# A helical minibinder against a Streptomycetaceae anti-anti-sigma factor

The starting design was a 66-residue minibinder with three helices, two of which lay against the target, an anti-anti-sigma factor from Streptomycetaceae. All structures and outcomes here were computed, and none was measured in an assay.

Target sequence: MTIEWQYTAGEDFGLLSLAGYLGPEGAHRFTGAIDWVMARGTGPVVVDMTGLRGWSLAGQLAVTEAARRLTEHGRGLELAAIPADGSLVPDGDCPPIAVHSDLAAALAAHGARDQGDVGRQE

Starting design: GLRLRAARRRSAIIQAENFIRFLRRKRERGEFEEIIKLIIKFYRYFRRSFPDFESILKRALRRFFQ

Co-folded model of the target and the binder:
């Protein structure tokens, strides 16, 4: 089991949407997605986890490593809708990771919801 | 600004609540040694990341041990 991912560029942030299971195989796919995102954009990256059925320790570690990598490049990592079957338990030196209850809350924090949803014209 | 502080506070609450829920599941499984290690690890991160909101986690942990 692995993940599918889709990237949507926002005005002040990037949105990386995940679906599937963020386990050991998914962690490799996620790291590849972060590699791709690192080449694009300059703002924080919101990882939307609404479509995840769950995540393993390997997936959780991949997320904290992504936070380190993004911070090293002057960007930040944010999470929306963390799966219930695990917890984000970063090492004490990991940069802060913002967490939102769901995608709508994340979008509201960046002001994107006031301009309508992405699906309004697609 | 004020919106940034409010967003950080909400994030701190969500993360503390998620962590406590995770600990409760571990306790139900009898994994007590791991619980202490996880608390120490998460507390170090939380205090550094959310210094203004450290009390949120302290209260949640106190309730977990009641």
């Amino acid at each position: 089991m692995t993940i599918e991912w889709q990237y949507t560029a926002g005005e002040d942030f990037g949105l990386l949407s995940l679906a599937g299971y963020l386990g050991p195989e998914g962690a490799h796919r996620f790291t590849g997605a972060i590699d791709w995102v690192m080449a694009r954009g300059t703002g924080p990256v919101v990882v939307d986890m609404t479509g995840l059925r769950g995540w393993s320790l390997a997936g959780q570690l991949a997320v904290t490593e992504a936070a380190r990598r993004l911070t090293e490049h002057g960007r930040g990592l944010e999470l929306a809708a963390i799966p219930a079957d695990g917890s984000l338990v970063p090492d004490g030196d990991c940069p802060p990771i913002a967490v939102h209850s769901d995608l709508a809350a994340a979008l509201a924090a960046h002001g994107a919801r006031d301009q309508g949803d992405v699906g309004r014209q697609e | 600004g004020l919106r940034l502080r409010a967003a950080r506070r909400r994030s701190a609450i969500i993360q503390a609540e998620n962590f406590i829920r995770f600990l409760r599941r571990k306790r139900e499984r009898g994994e007590f040694e791991e619980i202490i290690k996880l608390i120490i690890k998460f507390y170090r991160y939380f205090r550094r990341s959310f210094p203004d909101f450290e009390s949120i986690l302290k209260r949640a942990l106190r309730r977990f041990f009641q």

Helix 1 reached from the target's strand at V99 to its loop around A84–S87. Helix 2 followed that loop from V89 to I97, while helix 3 made no lasting contact. Each mutant was built from, and compared with, the working design, the best so far. All substitutions were in the binder.

## Helix 2 and the target's long loop

The first mutant combined I14A, R48K, E54V and K58E, and it ranked lower. Alanine kept target V99 but lost H100 and S101. Arginine had hydrogen-bonded to the backbone of target G92, D93 and C94, whereas lysine, with its smaller charged group, reached only G92. Either loss could have mattered, and the helix 3 positions stayed away from the target.

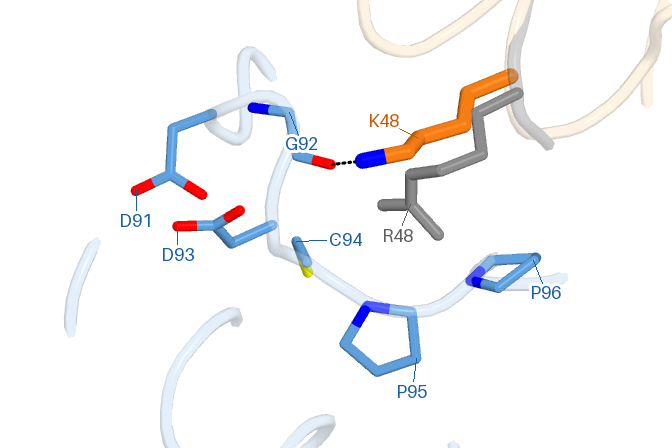
R48K near target D91–P96, with the old side chain gray, the new one orange and target residues blue. These views use one predicted model apiece and draw its polar contacts as dashes; some don't hold up in repeat predictions, and the text doesn't count them.

F42Q with S49A was predicted to stabilize the complex. Glutamine preserved phenylalanine's contact with target V89 and added a hydrogen bond to the backbone of L88. Alanine, like serine, rested against target P96. The new bond and a nonpolar methyl beside proline were both plausible gains, and the pair entered the working design.

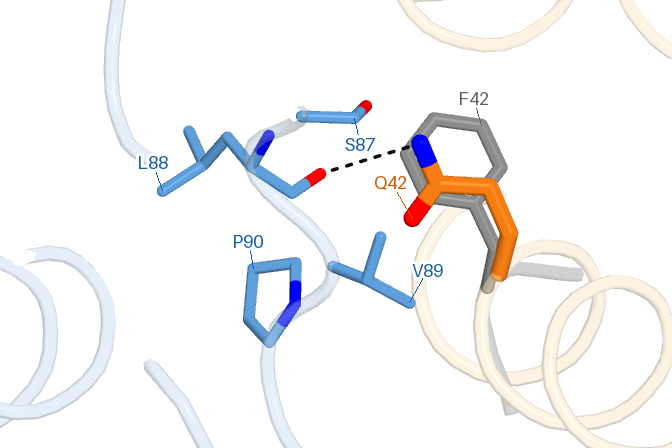
F42Q beside target S87–P90.

Y45G with R48H ranked far lower, and no reliable binding arrangement emerged. Y45 had lain against target P90, C94 and P96 while hydrogen-bonding to the I97 backbone. Glycine offered neither ring nor hydroxyl, and histidine lacked the reach that R48 had used at target G92 and D93.

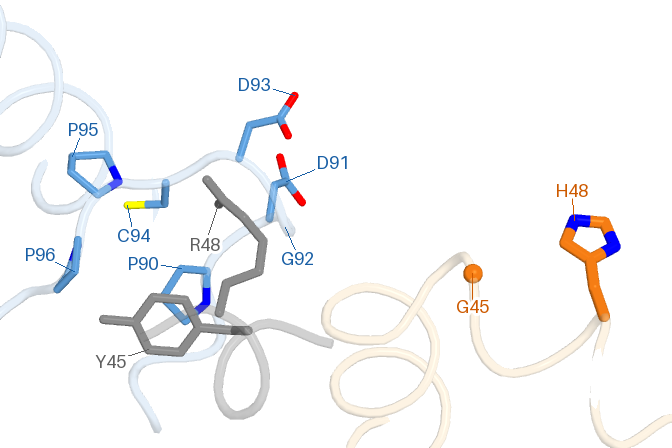
Y45G and R48H, laid onto the earlier pose, near target P90–P96.

Pairing F22A with Y45H was predicted to destabilize the complex greatly, leaving its geometry uncertain. Alanine removed the ring covering target G86 and S87. Histidine kept a ring at 45, but a smaller, more polar one that may not have spanned tyrosine's site.

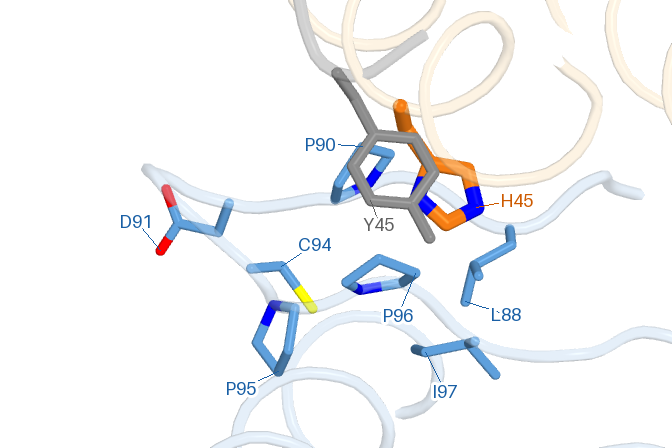
Y45H near target L88, P90, D91 and C94–I97.

The K41P and Y45N mutant ranked far lower, also without a dependable pose. K41 had touched target V89 and P90 and formed a salt bridge with D91. Proline removed that charge and probably distorted helix 2, while asparagine gave up tyrosine's broad surface.

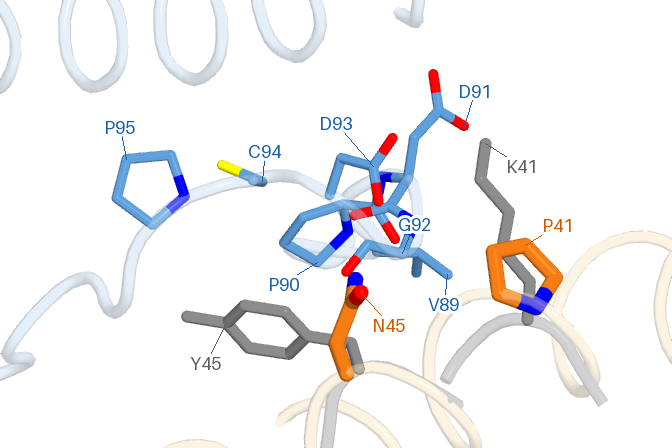
Y45N and K41P, laid onto the earlier pose, near target V89–P95.

F19I, Y45A, A49G and F50L together ranked far lower and could not be placed with confidence. The binder's F19 had met target V89, A49 had met P96, and F50 had grazed I97. All four side chains shrank. Replacing Y45 was a recurring suspect, though it was never tested alone.

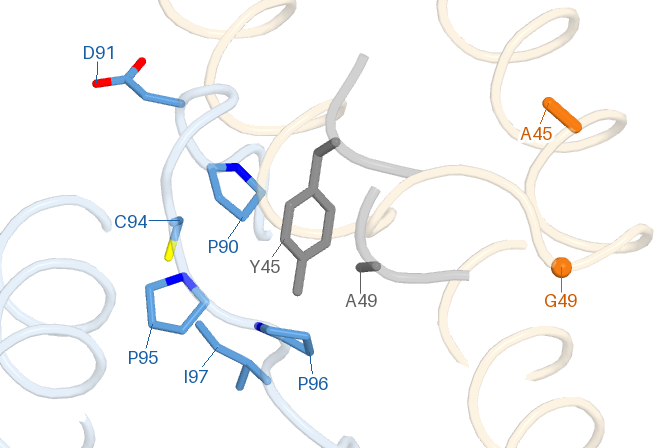
Y45A and A49G, laid onto the earlier pose, near target P90, D91 and C94–I97.

## Helix 1 and neighboring position 42

I14V with F22I was predicted to destabilize the complex substantially. Valine held target V99 and S101 but not H100, and isoleucine still touched G86 and S87. The hydrogen bonds from N18 to target S87 and from Q42 to target L88 disappeared. A branched side chain at 22 may have fitted the loop less well than a flat ring.

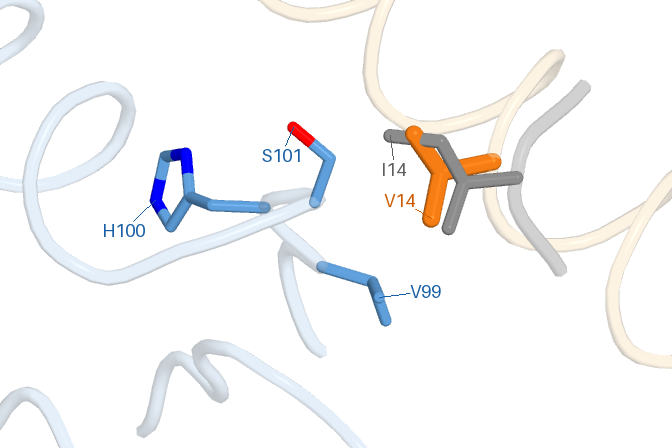
I14V beside target V99, H100 and S101.

Combining R25N and Q42L gave a far lower rank and no trustworthy pose. R25 had hydrogen-bonded to the backbone of target A84 and touched D85, probably too distant for asparagine. Leucine's side chain could not replace glutamine's bond to target L88.

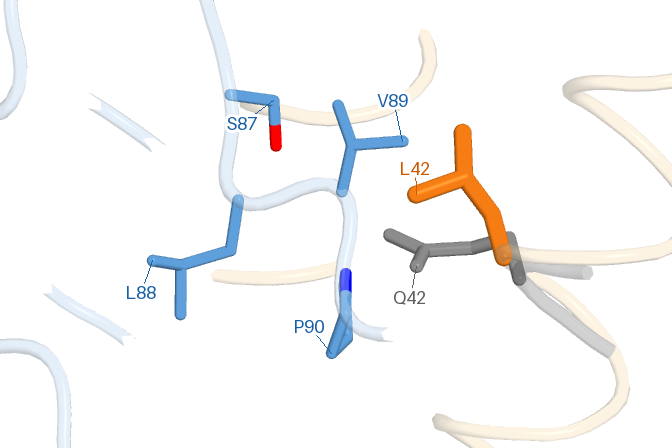
Q42L beside target S87–P90.

I14V with S55G ranked higher and became the working design. Valine again kept target V99 and S101, N18 lost its hold on target S87, and position 55 remained clear of the interface. These contacts did not explain the gain. The result did show that valine was tolerated at 14, pointing to F22I as the likelier cause of the earlier drop.

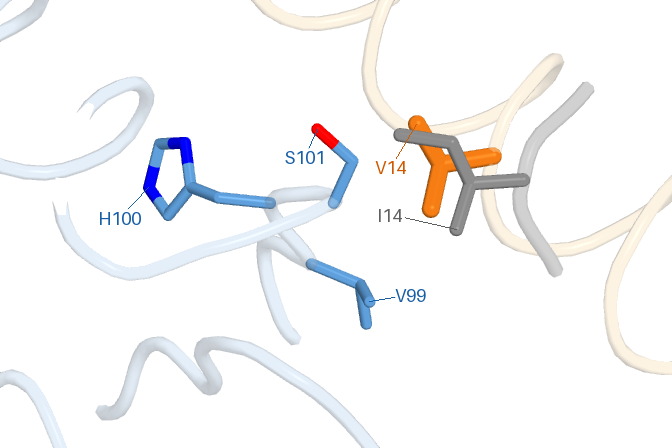
I14V with target V99–S101.

## The charged positions of helices 2 and 3

R44E and R48P were together predicted to destabilize the complex severely. Position 44 only brushed target G92 before and after. Proline lost R48's hydrogen bond to the backbone of target D93, and K41 slipped off target P90. A bent helix and an added negative charge near an acidic loop were both possible causes.

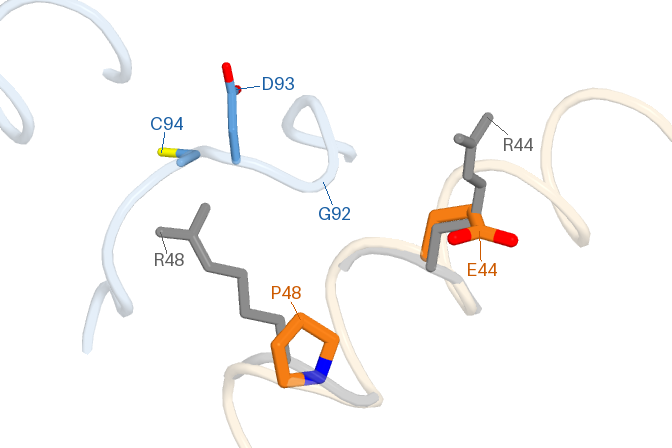
R48P and R44E near target G92, D93 and C94.

With K37R and R62L, the rank was essentially unchanged. Neither position engaged the target steadily with either side chain, and the working design stayed as it was.

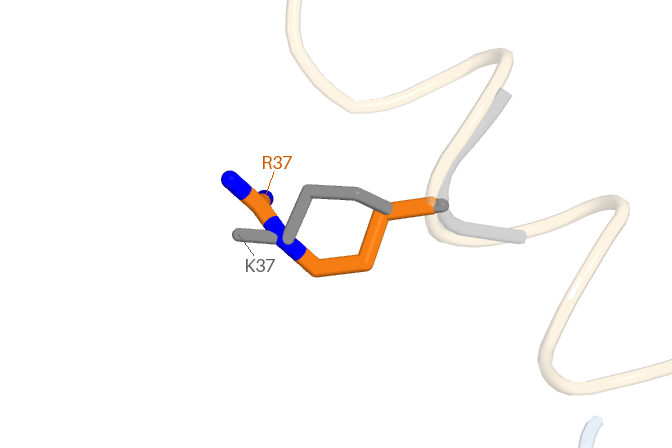
K37R, with no target residue close enough to be drawn.

## The shared face of helices 1 and 2

S11T with Q42F ranked lower, and the binder adopted a different pose. S11 had hydrogen-bonded to the backbone of target V99, but threonine touched target T50 instead. Position 42 left target L88 and V89 for L103 and L107. The two backbone bonds may have helped to specify where the binder sat.

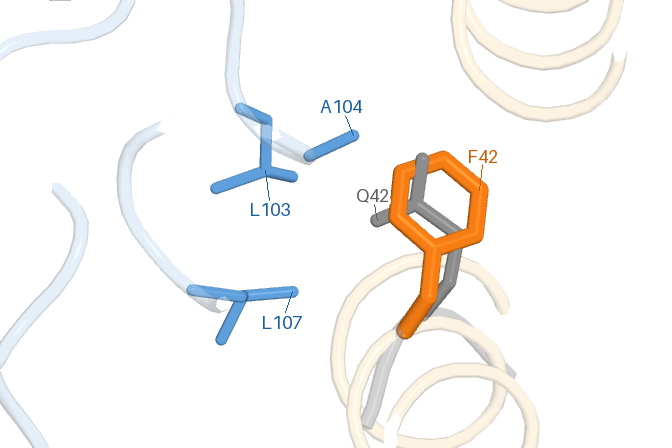
Q42F near target L103, A104 and L107, with the old binder laid onto the new pose.

The combination of F22R and Q42F ranked far lower. Arginine gained a hydrogen bond to the backbone of target S87 but left G86. Phenylalanine at 42 kept target V89 without bonding to L88, while L38 lost target V89 and K41 lost target P90. The new bond apparently did not make up for the poorer packing.

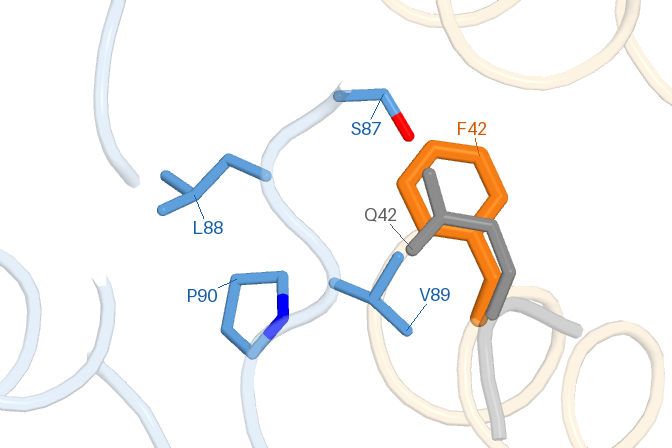
Q42F beside target S87, L88, V89 and P90.

N18D plus Q42L was predicted to be strongly destabilizing, with no well-defined complex. N18 had only skimmed target I82, S87 and V99, so aspartate would have put a charge in largely nonpolar surroundings. Leucine again removed the side chain that bonded to target L88.

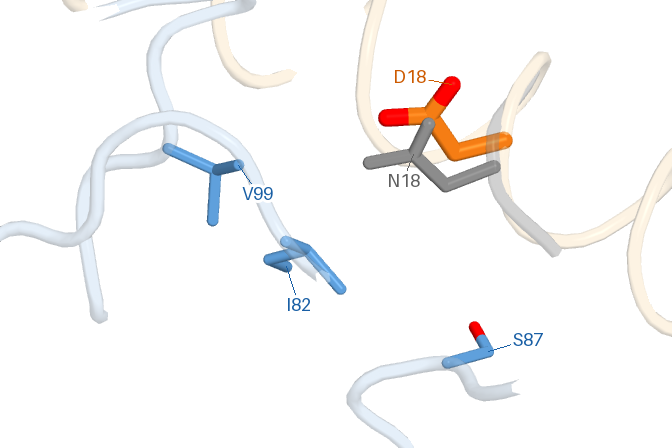
N18D, laid onto the earlier pose, near target I82, S87 and V99.

A mutant carrying V14I, F19M, R25E and R48E ranked far lower, its placement unresolved. Isoleucine had been accommodated at 14 before, whereas methionine removed a ring from target V89. The arginines had touched target D85 and D93, so repulsion from the new glutamates was a plausible explanation.

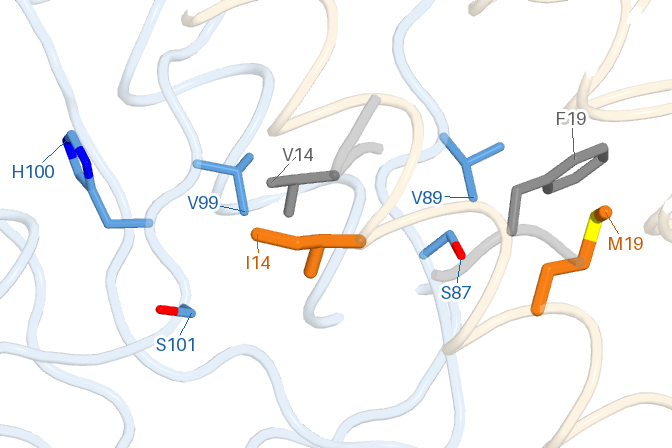
V14I and F19M near target S87, V89 and V99–S101.

A7E, A12V, N18L and K41R were jointly predicted to stabilize the complex, and all were carried forward. Leucine settled against target I82, a good nonpolar match. R41 traded lysine's salt bridge with target D91 for a hydrogen bond to the V89 backbone. Y45 gained a bond to the backbone of target P95, and F50 took over its contact with P96. E7 just reached target A109 and V12 stayed clear, making 18 and 41 the likelier contributors, though neither was isolated.

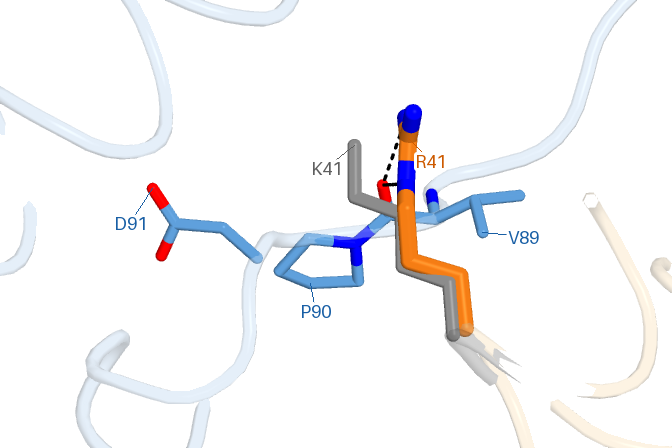
K41R beside target V89, P90 and D91.

R21E with F50Y ranked far lower. R21 had rested against target A84, a contact that glutamate lost. Tyrosine only grazed target P96 and I97, and the bonds from Q42 to target L88 and from Y45 to target P95 disappeared. Either the charge reversal or the added hydroxyl could have disturbed the fit.

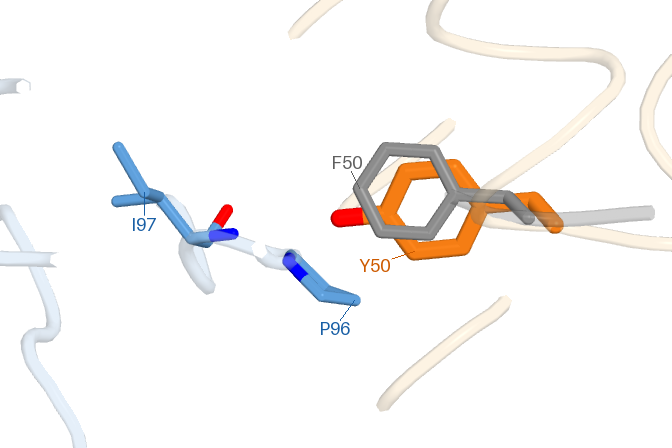
F50Y beside target P96 and I97.

## What the target wants from a binder

The best design carried A7E, A12V, I14V, N18L, K41R, F42Q, S49A and S55G. It ranked far higher than the start, with a confidently modelled interface.

Final design: GLRLRAERRRSVIVQAELFIRFLRRKRERGEFEEIIKLIIRQYRYFRRAFPDFEGILKRALRRFFQ

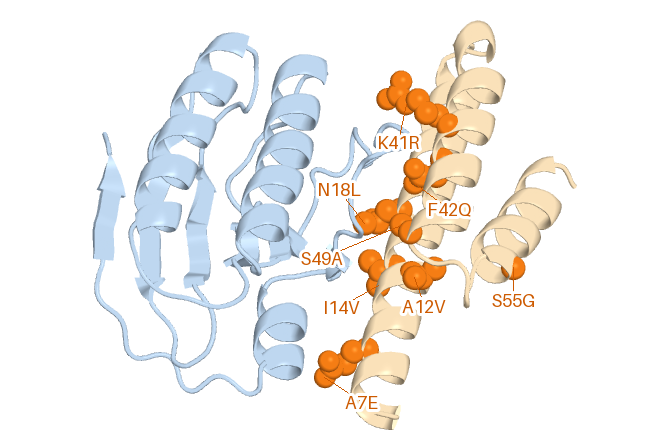
The final complex, with the target pale blue, the binder pale orange and side chains that differ from the start as orange spheres.

Because substitutions always came in groups, individual preferences remain inferences. The predictions favor side chains that hydrogen-bond to the target's exposed backbone: the binder's S11 to V99, Q15 to I97, R25 to A84, R41 to V89, Q42 to L88 and R48 to G92. They also favor tyrosine at 45, which both covered the target's proline-rich loop and bonded to it.

Around these, the models prefer nonpolar packing: the binder's V14 on target V99, L18 on I82, F19 and L38 on V89, F22 on G86 and S87, and A49 and F50 on P96. They argue against shrinking Y45, replacing the ring at 22, placing a hydrophobic residue at 42, putting proline in helix 2, or adding acidic side chains that face this already acidic loop.